# Designing a minibinder against a RES domain-containing protein

A phenylalanine projects from a strand of the target, a RES domain-containing protein, and meets the sheet of an 86-residue minibinder. All structures and changes in binding described here are computed, and none has been measured.

Target sequence: MSPSRTTVAQQGPRDGVDLADFPSEESRGTTFYRAKRHDRGAWWFASTEPDADGIDGGRFDLAVPRGTCYWADSVEVAVRERLAHHVLTTNTVFASRAREMVVVSARASRGRRFADVTHPAAVRSGVGAELQTMTDYRVPQAWARAFDAVGFAGVRYSTRFTSDAAANAWAVFGDAGVPKRPRPERVHRDGVTACREAGIRVVEDGSTTGPEHFTFVTPPD

Starting binder: GFEMSAAYVNNSLLLSFVFPDKETAKKLMKLLKKELKKDFGYDIGAIIIKIDGKAHLFIAITNVKDRSEVESIVKKAIEIAEKLLS

Backbone model:
């Protein structure tokens, strides 16, 4: 007998969905980490329009004039989120890419309520675990807009770039773009150190042109 | 001209190309995606980042199990890059 085909794909929010009792997590006392370009501030709020392709932007991006800024619970989550698919499949990065970034931390000194899509009760409003892993971002972006509309400060979710079930991230809502008075951030790790501590292999770039100078790394057997 | 790096680790081939501008890097990215799929059957992961005023094209190709094929892929990528800049 074939396995059932009754699994229903994660849907966007129903019209008039009631989010008053949606599970939440307060941010007070949490240290946030973000891997970012070394030459710009971390508090940058990205936006994706509702009619964009399902692969555009970040999973929980809001639409202009609102935006979303992504932070992680740990350095490893932050690094793997920034390095994304390349590192997920290769676990390796060129030193030039690692040096381009820095990991910063920020402390949530004020408690703000975040919609917690990792909580088992989220299913009562129509949010299943697929929201956090699906590749069509239009659906989680629609949920993000619904959460923002009712006053959540953002979304607490699990990242798909690590197998650690406790590895969570925070999609922080705000006005689109760069804030005029950004919240404080502190340098926590340079990018190369952060990669190595996350178990990512860092290989030096070649300094020449042509194949005679490229680096072979022997597989560990 | 361009600068280039290649690394082969755990059956994955990583390439890096450095150009003065993003438009050249974007053109190369599109050509490599097309030609490496056509000639070798590989899908590539690619991203372009500005670092210190230069455009870096980073490429990852997984499941390249034959080390002799690695040299062929790198030579093809260099050929495409050279034609683009000629």
């Amino acid at each position: 007998m074939s396995p059932s085909r009754t699994t229903v794909a994660q849907q966007g929010p129903r019209d008039g969905v009631d989010l008053a009792d949606f599970p939440s997590e307060e941010s007070r006392g949490t240290t946030f980490y973000r891997a970012k370009r070394h030459d710009r501030g971390a508090w940058w709020f990205a936006s994706t329009e509702p009619d964009a392709d399902g692969i555009d932007g970040g999973r929980f991006d809001l639409a202009v004039p609102r935006g979303t800024c992504y932070w992680a619970d740990s350095v490893e989550v932050a690094v793997r989120e920034r390095l994304a698919h390349h590192v997920l499949t290769t676990n390796t990065v060129f030193a030039s890419r690692a040096r381009e970034m820095v990991v910063v931390s920020a402390r949530a000194s004020r408690g703000r309520r975040f919609a917690d899509v990792t909580h088992p009760a989220a299913v009562r409003s129509g949010v299943g675990a697929e929201l956090q892993t699906m590749t069509d971002y239009r659906v989680p972006q629609a949920w993000a807009r619904a959460f923002d509309a009712v006053g959540f400060a953002g979304v607490r979710y699990s990242t798909r770039f690590t197998s650690d079930a406790a590895a969570n991230a925070w999609a922080v809502f705000g006005d689109a773009g760069v804030p005029k008075r950004p919240r404080p951030e502190r340098v926590h790790r340079d990018g190369v150190t952060a990669c190595r501590e996350a178990g990512i292999r860092v290989v030096e770039d070649g300094s020449t042109t042509g194949p005679e100078h490229f680096t072979f790394v022997t597989p560990p057997d | 001209g361009f600068e280039m790096s290649a690394a082969y680790v755990n059956n994955s081939l990583l390439l890096s190309f450095v150009f003065p501008d993003k438009e050249t890097a974007k053109k190369l990215m599109k050509l490599l995606k097309k030609e490496l799929k056509k000639d070798f059957g590989y899908d590539i992961g690619a991203i372009i980042i500005k670092i210190d005023g230069k455009a870096h094209l980073f490429i990852a190709i997984t499941n390249v199990k034959d080390r002799s094929e690695v040299e062929s892929i790198v030579k093809k990528a260099i050929e495409i890059a050279e034609k683009l800049l000629s």

That phenylalanine, target F94, lies against binder S5, A7, L14, S16 and F58. The binder's first strand pairs with the target backbone at T215 and V217, while its second helix covers target F214 and F216.

Each mutant is made from the incumbent, the best design so far, and compared with it. Swaps are always in the binder and carry forward only when the mutant is favored.

## Mutant 1

Problem: What follows from S5->F/A7->D/I78->L, in the first strand and second helix?

Solution: The calculation strongly disfavors it and finds no reliable binding arrangement. Binder S5 and A7 lay against target F94, S5 also hydrogen-bonded to the target's G206 backbone, and I78 met target G210 and P211. Added bulk or charge beside F94 may be responsible, but the swaps are not separated.

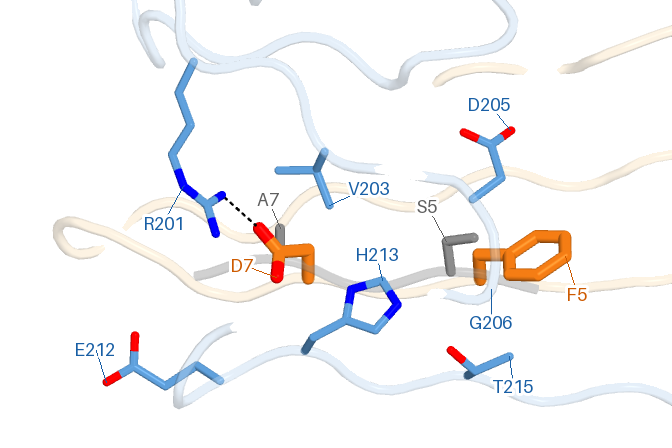
S5->F/A7->D near target V203, D205 and G206, with old side chains gray, new ones orange and target residues blue. Dashes in these pictures mark polar contacts in a single prediction; the text goes by what most predictions agree on, which may be fewer bonds.

## Mutant 2

Problem: How does F58->Y fare in the fourth strand?

Solution: It is favored and becomes the incumbent. The ring still rests on target F94 and R97, and now hydrogen-bonds to target S96 and the R97 backbone. The added hydroxyl apparently outweighs the loss of packing between binder T62 and target T89.

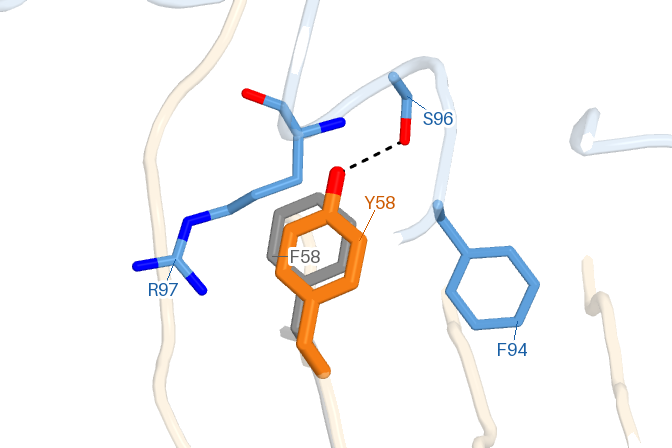
F58->Y with target F94, S96 and R97.

## Mutant 3

Problem: What does I51->R do in the third strand?

Solution: This swap is heavily disfavored. Arginine touches target E100, as isoleucine did, but forms no salt bridge. The binder shifts, and its A60 loses target H86. A nearby opposite charge seems insufficient reason to replace a branched hydrophobic residue.

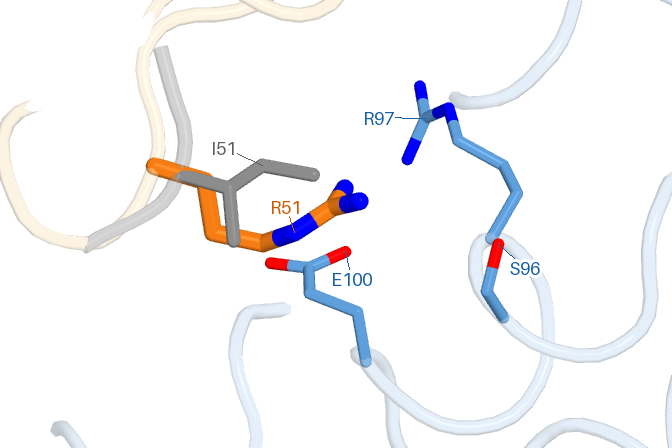
I51->R near target R97 and E100, with the old binder laid onto the new pose.

## Mutant 4

Problem: How does the sheet take A7->G/L15->A/T62->V?

Solution: The calculation disfavors the set. Binder V62 settles against target T89, but G7 gives up alanine's contact with target F94, which position 15 only grazes in either form. Trimming side chains may cost both packing and strand stability.

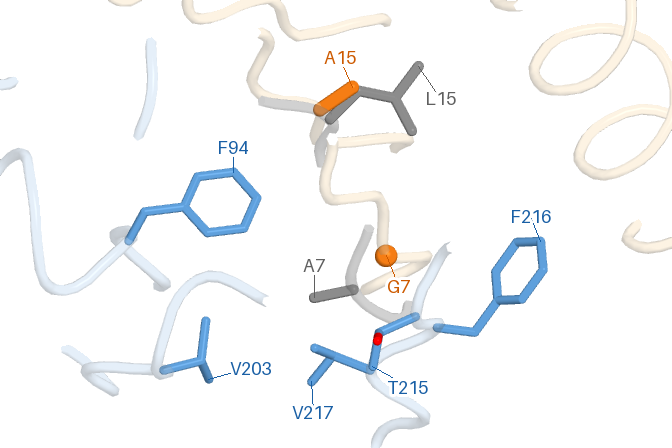
A7->G/L15->A with target F94, T215 and V217.

## Mutant 5

Problem: What comes of M4->I in the first strand?

Solution: The calculation is indifferent, so M4 stays. A glancing contact with target S207 becomes one with G206, suggesting a peripheral position.

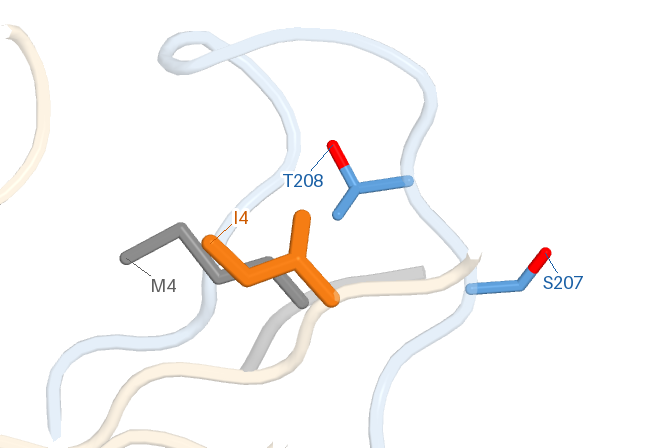
M4->I beside target S207 and T208.

## Mutant 6

Problem: How does A7->V/G45->K/A60->I, spread across the sheet, compare?

Solution: Favored by the calculation, it becomes the incumbent. Binder V7 keeps target F94 and also reaches V217. K45 lies against target H85, replacing glycine's backbone hydrogen bond to H86, and I60 meets H86 as alanine did. Binder N10 and S12 also gain hydrogen bonds to target T89. Larger side chains plausibly fill the interface better, though this mutant cannot apportion the credit.

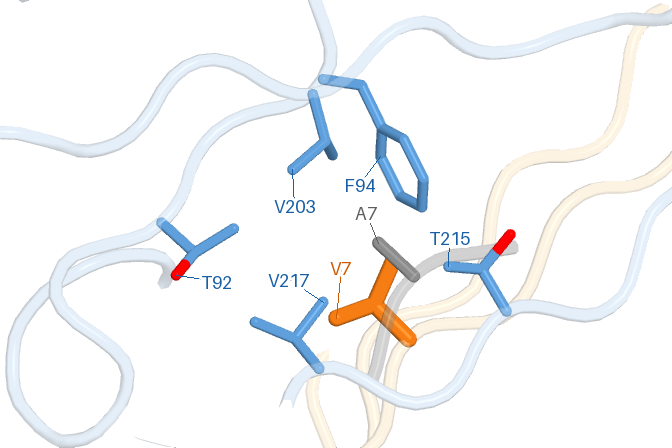
A7->V among target F94, V203 and V217.

## Mutant 7

Problem: What is the effect of E71->K in the second helix?

Solution: Predicted binding is essentially unchanged, and E71 remains. Glutamate had no lasting target contact and lysine merely brushes target F216, so the charge here probably matters little.

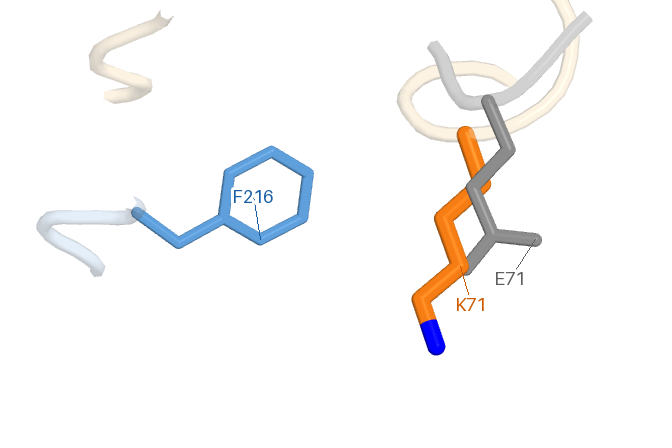
E71->K with target F216.

## Mutant 8

Problem: Where does L14->V/Y58->E/V74->I, in the sheet and second helix, leave the design?

Solution: It is strongly disfavored. Binder E58 gains a salt bridge to target R97 and a hydrogen bond to H86, but tyrosine's packing and hydrogen bonds disappear. The shorter V14 keeps target F94 and loses T92, while I74 still meets target F214. Losing the aromatic ring is a likely cause, though it is not tested alone.

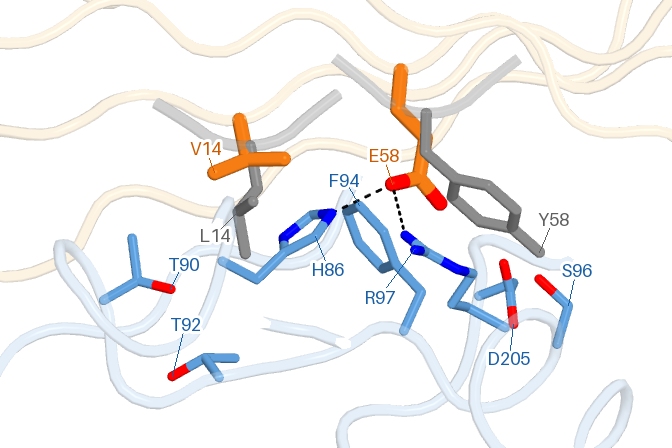
Y58->E/L14->V with target H86, T92, F94 and R97.

## Mutant 9

Problem: What happens with A6->G/K45->P/I49->F in the first and third strands?

Solution: The combination is disfavored. Binder G6 preserves the backbone bond to target T215, but P45 loses target H85, and F49 keeps target R97 while losing E100. Binder Y58 also loses its hydrogen bonds. Glycine and proline generally suit strands poorly, which may contribute.

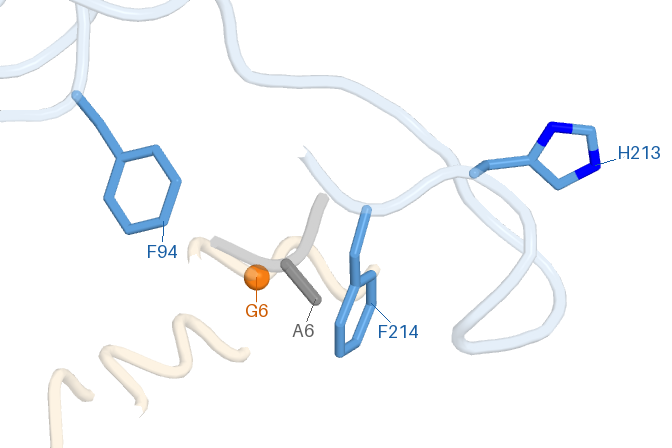
A6->G near target F94, H213 and F214.

## Mutant 10

Problem: How is I60->M received in the fourth strand?

Solution: The calculation disfavors it. Methionine keeps target H86 and adds H85, so the contacts do not explain the result. Perhaps the stiffer, branched isoleucine supports the strand better.

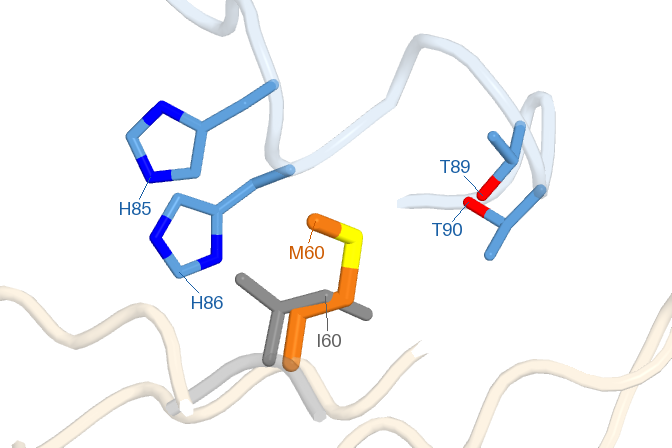
I60->M beside target H85 and H86.

## Mutant 11

Problem: What about N10->Y/I60->M/V74->E, spanning a loop, the sheet and the second helix?

Solution: It is heavily disfavored, and the binder cannot be placed with confidence. Binder N10 had bonded to the target's T89 backbone, I60 met target H86, and V74 covered target F214. I60->M alone cost less, so the other swaps probably contribute, perhaps by putting a charge against F214.

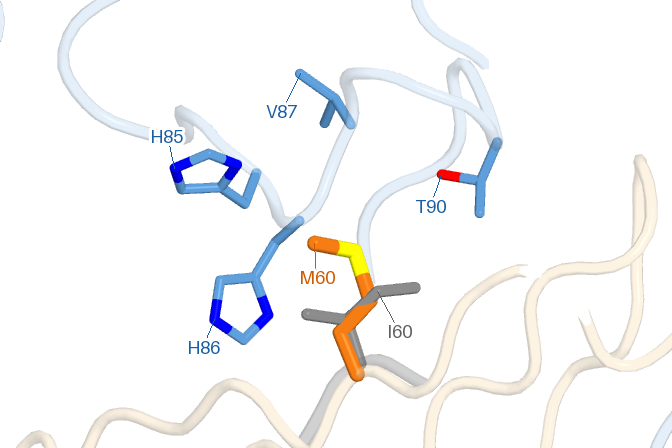
I60->M near target H85 and H86, with the mutant laid onto the earlier design's pose.

## Mutant 12

Problem: What results from E3->K/M4->I/D39->N in the first strand and first helix?

Solution: It is neither favored nor disfavored, and the incumbent stands. Binder K3 reaches target T208 and T209, I4 only skims the surface, and position 39 still has no steady contact. Extra contact at this edge appears to add little.

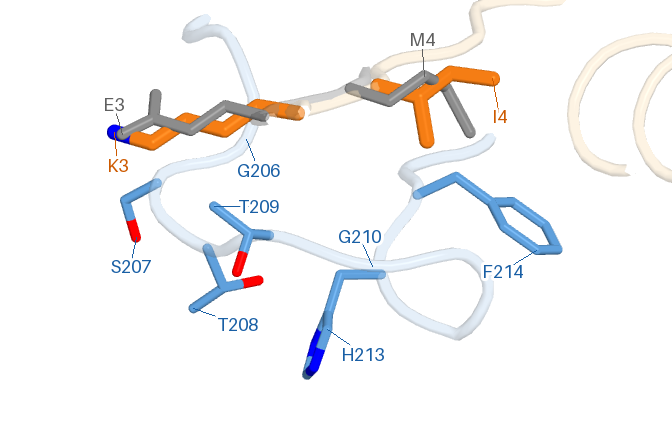
E3->K/M4->I with target T208, T209 and H213.

## Mutant 13

Problem: How does the first-strand reversal V7->A turn out?

Solution: It is disfavored by the calculation. Alanine retains target F94 but loses V217. The hydrogen bonds from binder N10 and S12 to target T89 vanish too, as does V70's contact with target F216. This isolates a contribution from valine, which may help seat the wider interface.

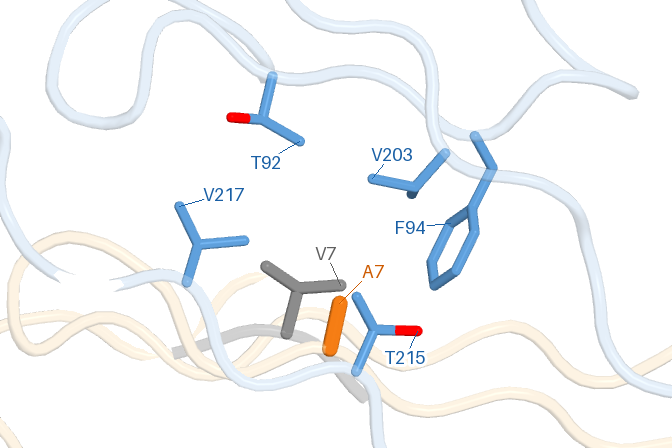
V7->A among target F94, V203 and V217.

## Mutant 14

Problem: What does M4->I do in the present incumbent?

Solution: The calculation shows no preference, and M4 is kept. Light contact with target H213 gives way to equally light contact with T208 and F214.

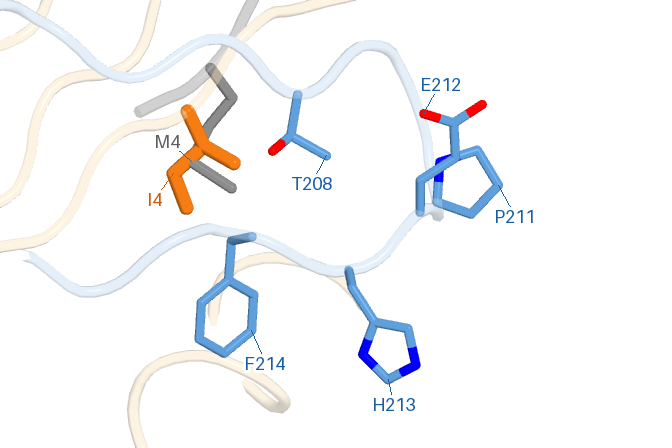
M4->I near target T208, H213 and F214.

## Mutant 15

Problem: How does E3->P/N10->D/K45->R, in the sheet and a loop, perform?

Solution: The calculation disfavors it. Binder D10 trades the target's T89 backbone for a salt bridge with R201, and R45 hydrogen-bonds to target T89 and the H85 backbone. P3 has no lasting contact, while binder V9 and S12 lose target T90 and T89, respectively. The new polar links may not repay those they displace.

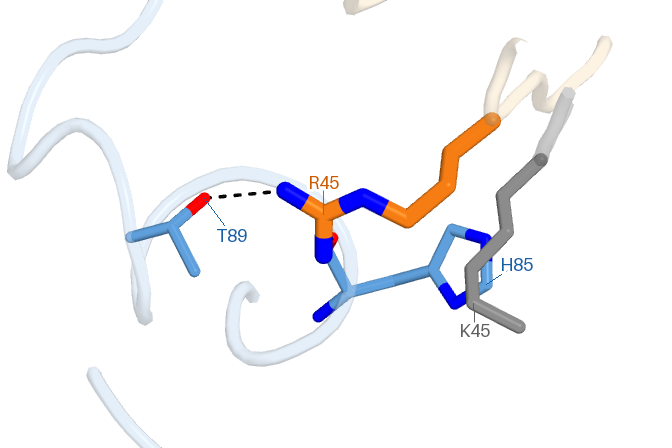
K45->R with target H85 and T89.

## Mutant 16

Problem: What is the verdict on S5->D/V7->T/I59->N in the first and fourth strands?

Solution: It is strongly disfavored, and no dependable complex emerges. Binder S5 sat against target F94 and D205, where aspartate could be repelled, and threonine brings a hydroxyl to V7's hydrophobic site. Binder I59 hardly reached target H86, so its swap may instead disturb the fold.

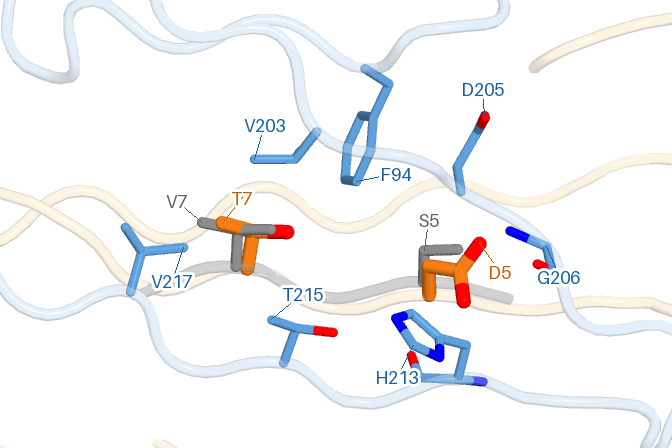
S5->D/V7->T near target F94, D205 and V217, with the mutant laid onto the earlier design's pose.

## Mutant 17

Problem: What does the first-strand swap E3->K do alone?

Solution: Predicted binding stays level, so E3 is retained. Lysine rests on target S207, which glutamate only grazed, and binder V9 gains target P219, without evident benefit.

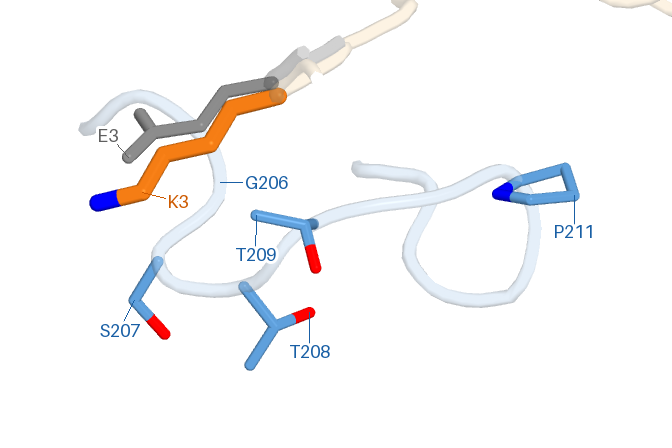
E3->K beside target G206, S207 and T208.

## What does this target want from a binder?

The best design is mutant 6, which carries A7->V/G45->K/F58->Y/A60->I. The calculation strongly favors it over the start and models its interface with confidence.

Final binder: GFEMSAVYVNNSLLLSFVFPDKETAKKLMKLLKKELKKDFGYDIKAIIIKIDGKAHLYIIITNVKDRSEVESIVKKAIEIAEKLLS

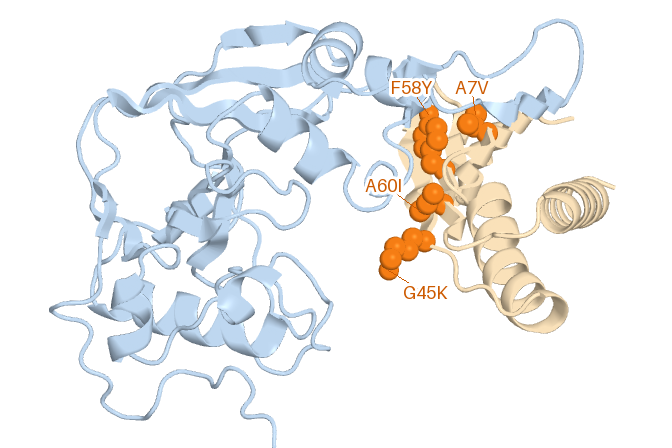
The final complex, with the target pale blue, the binder pale orange and side chains that differ from the start as orange spheres.

The predictions favor a sheet that surrounds target F94 with uncharged side chains. The clearest preferences are binder Y58, combining ring packing with hydrogen bonds to target S96 and R97, and V7, spanning target F94 and V217. Small S5 and S16 and hydrophobic L14 complete this patch, and A6 pairs with the target's T215 backbone.

Isoleucine is favored over arginine at binder position 51 and over methionine at 60. The best model also sets binder I49 against target R97 and E100, K45 against target H85, polar N10 and S12 against target T89, and Y8, V70 and V74 over the target's F214 and F216 patch, although none of these is tested alone.

The swaps tried at binder positions 3, 4, 39 and 71 look neutral, apart from P3, which appears only in a disfavored set. The predictions argue against combinations that put acidic residues beside target F94 or F214, or glycine or proline into the strands, and against giving up existing packing or hydrogen bonds for a salt bridge.